Designing a minibinder against a ribosomal L7/L12 domain protein

The target was a Streptomyces protein containing a ribosomal protein L7/L12 C-terminal domain, and the sequence used may be just one domain of it.

Target sequence: MTSTKARTTALITPIEQEAQNEAKALAGEGRTAKAIRRLRKDSGLGLATAPVALDLLTQGHTLPTTYGEALDALRQLDAALVAEMTDLLNGGHRDSAIKLLRERTDMDLAGGYHLVTELSARLDTQ

Starting minibinder, 92 residues: NNPASAKIREQLQDFLDYLKDAGKKLLKKVANAIATVTSPKIKKILKKLQKQVKKVYKAIMAVVEPVEATLQKFLQQLINLEEAINKAVLAD

Backbone model:
């Protein structure tokens, strides 16, 4: 069963383009388990979200390759969450913004840190 | 040998490798979390989870090892049958 949380996380977890291309090729060969393993190798995808990411790729979705693209995707998926994170960052509550993101998604700590860092950097440049 | 049976073996081995890798990575993840977390209450929770992850991993390996051995036995049987067929054809 695919939860909204798992789908959102898959859509906002950066995966190198080469890994995405290799996973799609493996899935096209019927090597689904190896494709999922490839996606997890150098990403923050967990056991529940990696199969969702592969499904999205095989359905023709473009997944982010950078945290900048990931933030753009999150903004489109859950603008309210990005607004709440922004309010926390403007108030100086960086750790709270990371915690909020991780409570609302299945992002790991490193992913949460990097995504919030990206948002903070954009706020500094307007 | 047979292209269809070779593909099935490949997919099964891929899944066994994935399962083993998933278990190893989760063991590493929980161990790293235990090493990183400072709250004694949270450490205790993580150590209980680590125990459960180890239990599941052992159960996985108990299934994976017999499956690998069984697949090798089937492969050997096919090899032996192929050799017998070749011998019979050659004798004719």
């Amino acid at each position: 069963m695919t939860s909204t949380k798992a789908r959102t996380t898959a859509l906002i977890t950066p995966i190198e383009q080469e890994a995405q291309n290799e996973a799609k090729a493996l899935a096209g060969e019927g090597r689904t388990a190896k494709a999922i393993r490839r996606l997890r190798k150098d990403s923050g995808l967990g056991l529940a979200t990696a199969p969702v990411a592969l499904d999205l790729l095989t359905q023709g979705h473009t997944l982010p390759t950078t945290y900048g693209e990931a933030l753009d995707a999150l903004r489109q998926l859950d603008a309210a969450l990005v607004a709440e994170m922004t309010d926390l960052l403007n108030g100086g509550h960086r750790d709270s913004a990371i915690k909020l993101l991780r409570e609302r998604t299945d992002m790991d700590l490193a992913g949460g840190y990097h995504l919030v860092t990206e948002l903070s950097a954009r706020l500094d440049t307007q | 040998n047979n292209p269809a049976s070779a593909k099935i073996r490949e997919q099964l081995q891929d899944f066994l490798d994935y399962l083993k890798d998933a278990g190893k990575k989760l063991l590493k993840k929980v161990a790293n979390a235990i090493a990183t977390v400072t709250s004694p209450k949270i450490k205790k929770i993580l150590k209980k989870l680590q125990k459960q992850v180890k239990k599941v991993y052992k159960a996985i390996m108990a299934v994976v090892e017999p499956v690998e051995a069984t697949l090798q036995k089937f492969l050997q049987q096919l090899i032996n049958l192929e050799e017998a067929i070749n011998k019979a054809v050659l004798a004719d």

The site on the target combined basic side chains (R31, K34, R37, R40) with nonpolar ones (A33, I36, L47), and the starting binder met it with helix 1. All structures and effects on binding described here came from computation, not from experiment. Every change was made in the binder, and each mutant was built on and compared with the best design so far.

1. A22K/K25Q changed two residues of helix 1: A22, which rested against target L47, and K25, which grazed target R40. Computed binding went down sharply, and no reliable complex was predicted. Lysine may have been too long and charged to sit beside the leucine, though the two changes were not separated.

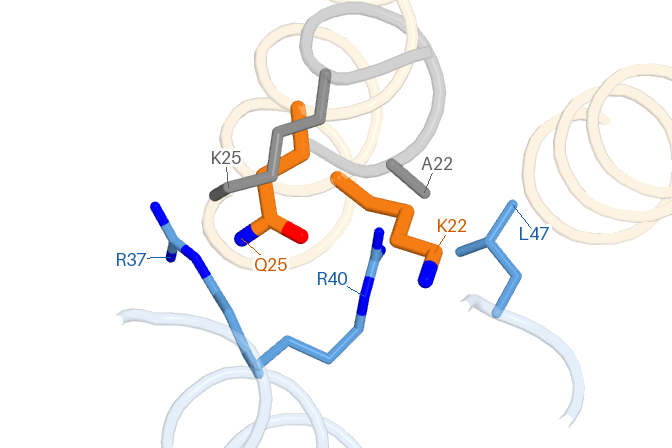
A22K/K25Q laid onto the earlier pose near target R37, R40 and L47, with old side chains gray, new ones orange and target residues blue. Throughout, dashed lines are the polar contacts of just the one model drawn; the text counts only contacts that most of the models share.

2. E10W/D21T replaced two acids that formed salt bridges, E10 with target R31 and D21 with target R37. Computed binding fell steeply, leaving the binder's placement uncertain. Losing both charge pairs on so basic a surface was a plausible cause, as was the bulk of tryptophan.

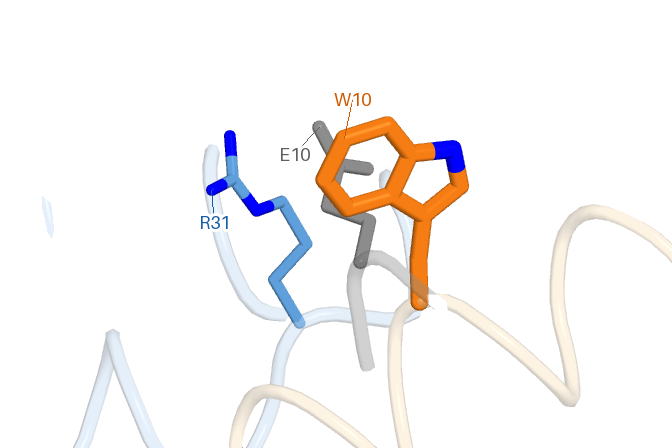
E10W laid onto the earlier pose beside target R31.

3. A22V put a branched side chain in place of the alanine touching target L47. Computed binding went up greatly, and this became the best design so far. V22 kept that contact, binder Y18 now reached target R40 and L47, and binder L75 also met L47, while binder F15 and Y18 eased off target A33. The extra carbons probably helped a nonpolar cluster form around the target's leucine.

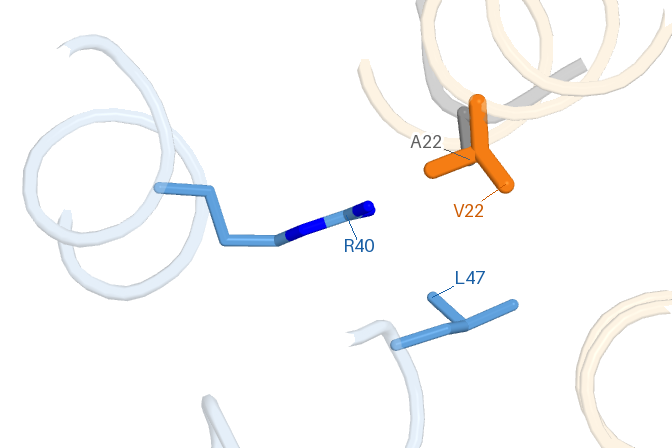
A22V with target R40 and L47.

4. V22K exchanged the new valine, lying against target L47, for lysine. Computed binding dropped a long way, and no dependable pose emerged. This single change suggested that a long, positive side chain fitted poorly near the target's leucine and arginines.

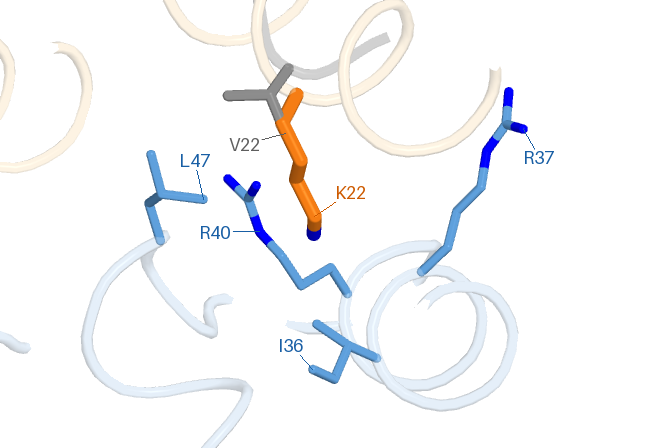
V22K laid onto the earlier pose among target I36, R37, R40 and L47.

5. F15L altered a helix 1 phenylalanine that by now only brushed target A33. Computed binding went up, and the change was kept. L15 sat against A33, perhaps because leucine fitted around the small methyl group more easily than a flat ring did.

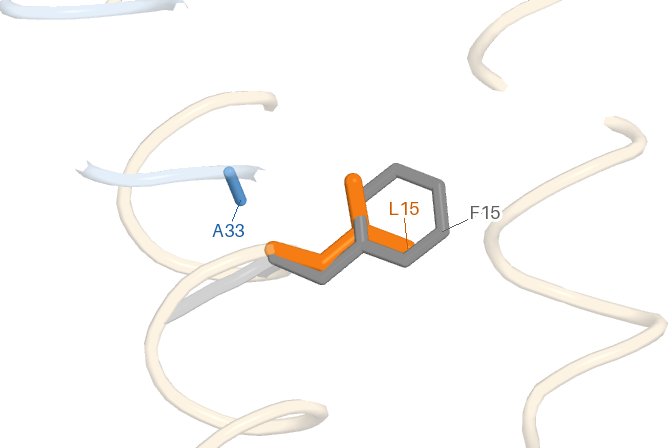
F15L beside target A33.

6. V22A/Y57F shortened the valine contacting target L47 and removed the hydroxyl from Y57, a helix 2 residue with no lasting target contact. Computed binding rose, and both changes were carried forward. A22 only skimmed target R40 and L47, and F57 stayed out of the interface. Binder Q11 stopped packing against target G30, and target R40 lost its hydrogen bond to binder Y18 and its salt bridge to binder E82. These contacts did not explain the gain, and neither change could be credited alone.

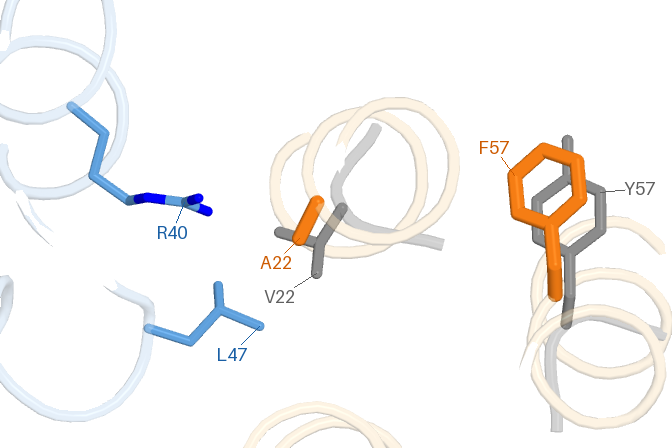
V22A/Y57F, with target R40 and L47.

7. E10D/Y18L shortened the acid paired with target R31 and replaced the helix 1 tyrosine lying across target I36, R37 and R40. Computed binding held about level, and the mutant was not kept. D10 lost R31, while L18 touched target A33, I36, R37 and L47. Elsewhere, binder L75 and L78 gained contact with L47 as binder E82 stopped packing there. Binder K25 gained a hydrogen bond, binder K7 lost one, and binder D21 lost its salt bridge, so gains and losses may have cancelled.

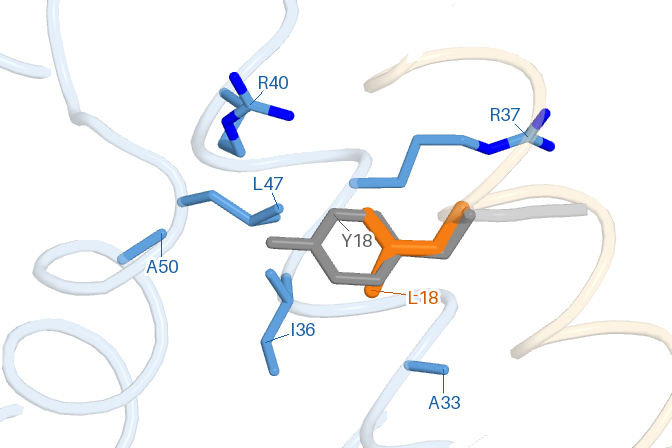
Y18L among target A33, I36, R37, R40 and L47.

8. E10I/D14N replaced both acids bridging to target R31, of which D14 also leaned on target K34. There was a large fall in computed binding, with no trustworthy pose. R31 probably needed at least one acidic partner, although D14N was never tested alone.

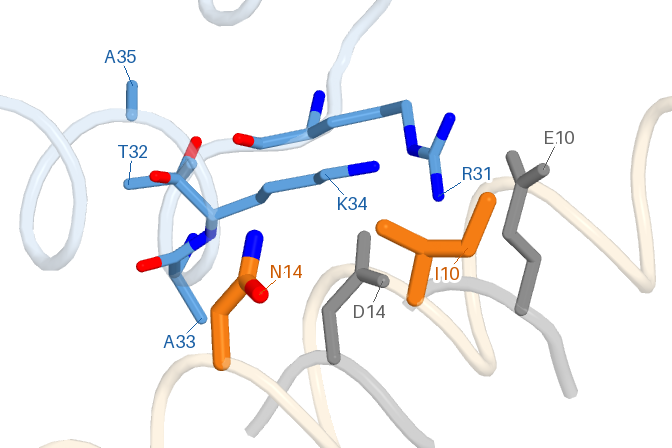
E10I/D14N laid onto the earlier pose near target residues R31 to A35.

9. Y18H put histidine where tyrosine covered target I36, R37 and R40. Computed binding went far down, and the complex could not be modelled with confidence. Since leucine had been tolerated here in mutant 7, the position seemed to need nonpolar bulk more than a ring.

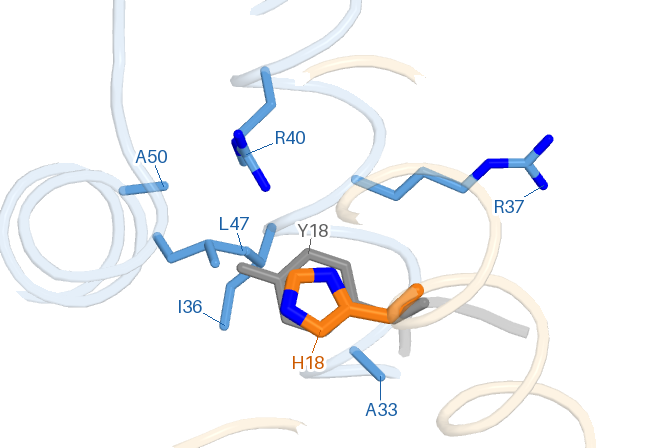
Y18H with target A33, I36, R37, R40 and L47.

10. E10R reversed the charge of the glutamate paired with target R31. Computed binding was essentially unchanged, and E10 was retained. R10 lay against R31 despite their like charges, and binder K7 lost its hydrogen bond to target E29. This salt bridge therefore looked dispensable, possibly because binder D14 still supplied one.

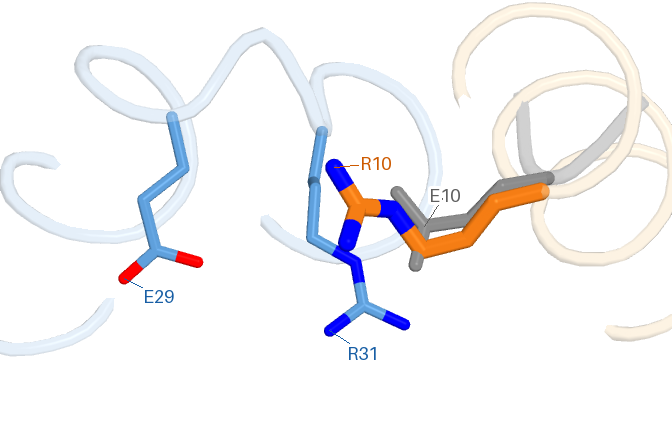
E10R near target E29 and R31.

11. E10Y/L78E changed that same partner of target R31, together with a helix 3 leucine at the fringe of target L47. Computed binding plunged, and the prediction gave no clear pose. A charge beside L47 may have been costly, but the tyrosine could also have contributed.

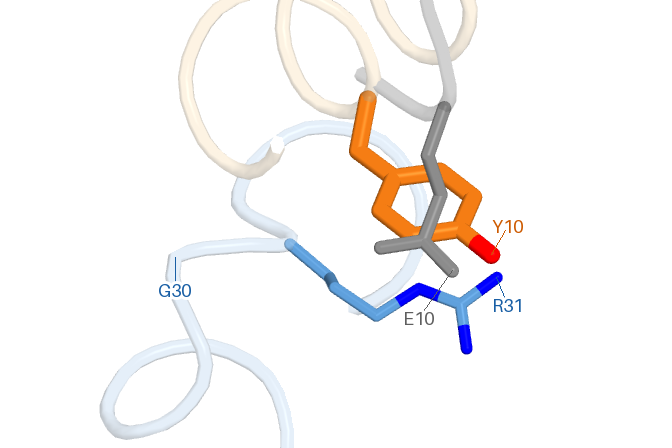
E10Y laid onto the earlier pose by target G30 and R31.

12. L78M substituted methionine for the leucine that lightly touched target L47. Computed binding hardly moved, and L78 stayed. Methionine made the same glancing contact, so one nonpolar side chain apparently served as well as the other.

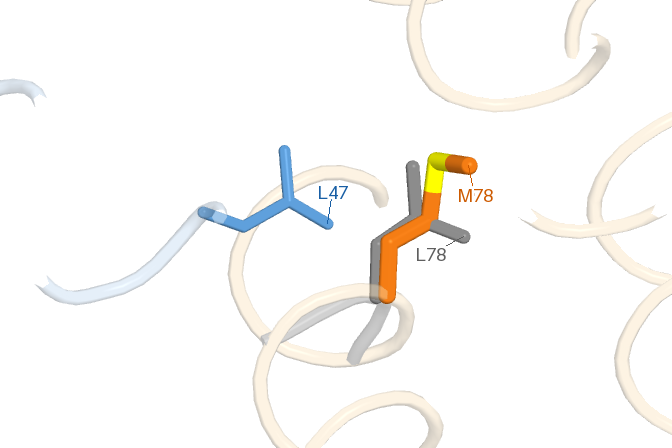
L78M beside target L47.

13. D92E lengthened the binder's last residue, in a loop with no persistent target contact. Computed binding remained about the same, and the change was dropped. E92 found no partner either, which likely explained the indifference.

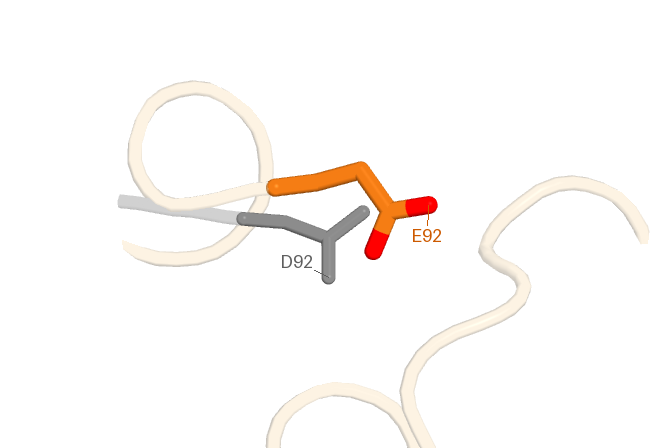
D92E, with no target residue near enough to draw.

14. K7Y/E82S changed two residues that hydrogen-bonded to the target backbone: K7 at target E29, and E82 of helix 3 at target L47, against which it also packed. Computed binding went down heavily, with no convincing pose. Mutants 7 and 10 had lost the K7 bond without evident cost, which cast suspicion on E82S without clearing the new tyrosine.

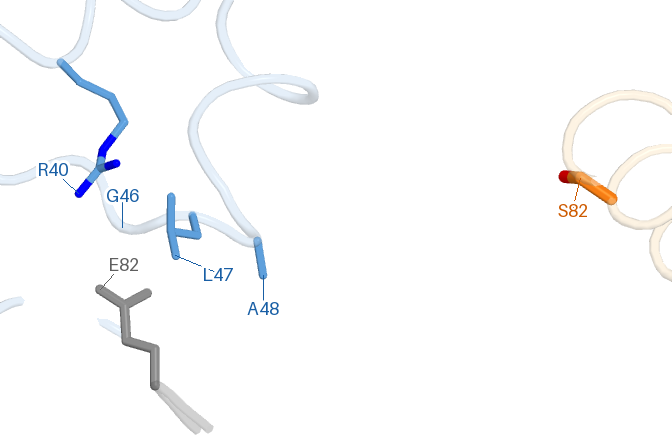
E82S laid onto the earlier pose near target R40, G46, L47 and A48.

15. E82Q turned the acid bonded to the backbone of target L47 into an amide. Again computed binding fell sharply, and the binder could not be placed reliably. As the two side chains are nearly the same size, the carboxylate itself probably mattered, being a strong acceptor for backbone NH groups.

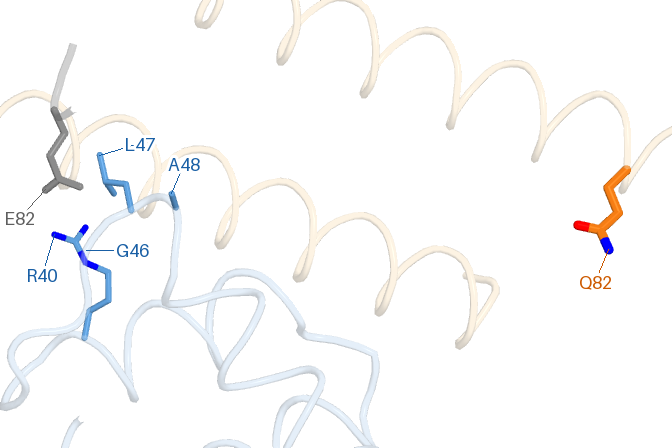
E82Q laid onto the earlier pose near target R40, G46, L47 and A48.

16. A22V/L90F changed the alanine skimming target R40 and L47, and a helix 3 leucine that lay against target R102 and E103 while its backbone hydrogen-bonded to target K99. Computed binding went down, and the mutant was set aside. V22 pressed on L47, and F90 contacted K99, R102 and E103 but lacked the hydrogen bond. Binder Y18 and E82 regained their polar links to R40, and Y18 met L47 again. The lost bond may have mattered, but valine had also been removed in the improved mutant 6, so the cause remained open.

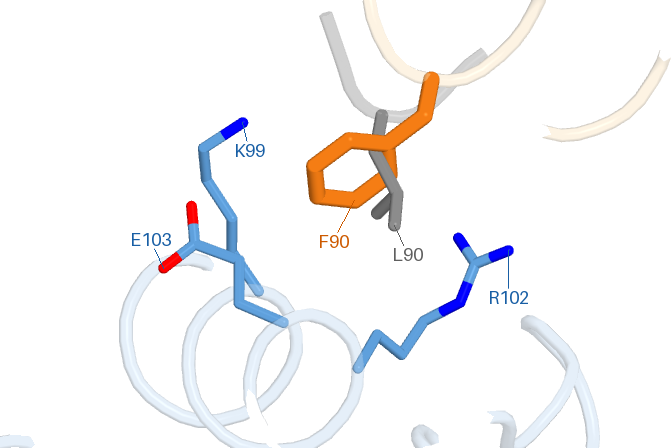
L90F with target K99, R102 and E103.

17. E10S/L15R replaced the glutamate bridging to target R31 and the leucine resting on target A33. Computed binding dropped steeply, and no credible complex was predicted. Arginine was probably ill suited to a small nonpolar spot flanked by positive charges, though serine's share was unknown.

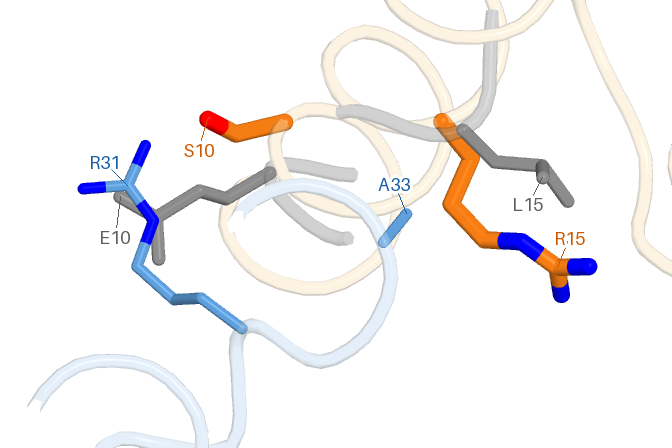
E10S/L15R laid onto the earlier pose near target R31 and A33.

The best design overall was mutant 6, which differed from the start by F15L/Y57F, position 22 having returned to alanine. Its computed binding was far above that of the start, and its interface was predicted with confidence.

Final sequence: NNPASAKIREQLQDLLDYLKDAGKKLLKKVANAIATVTSPKIKKILKKLQKQVKKVFKAIMAVVEPVEATLQKFLQQLINLEEAINKAVLAD

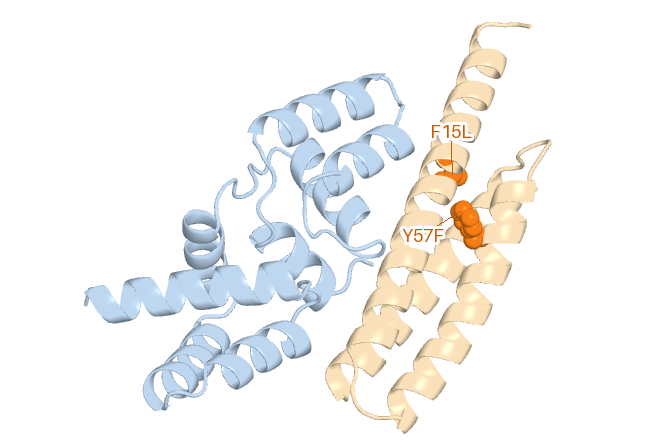
The final complex, with the target pale blue, the binder pale orange and the F15L/Y57F side chains as orange spheres.

The predictions favored a binder that met the target's arginines with acids and its nonpolar residues with nonpolar side chains. On binder helix 1, that meant D14 and D21 facing target R31 and R37 (though neither acid was changed alone), leucine at 15 against target A33, and tyrosine, or possibly leucine, at 18 over target I36 and R37. Binder position 22 suited alanine or valine, depending on the rest of the design, while position 10 could do without its salt bridge. On binder helix 3, the predictions favored glutamate at 82 for the backbone of target L47, with I79 against that leucine and L90 by target K99, R102 and E103. They disfavored lysine at binder position 22, histidine at 18 and glutamine at 82 and, less certainly, a charge at 15 or 78 or the removal of two helix 1 acids at once.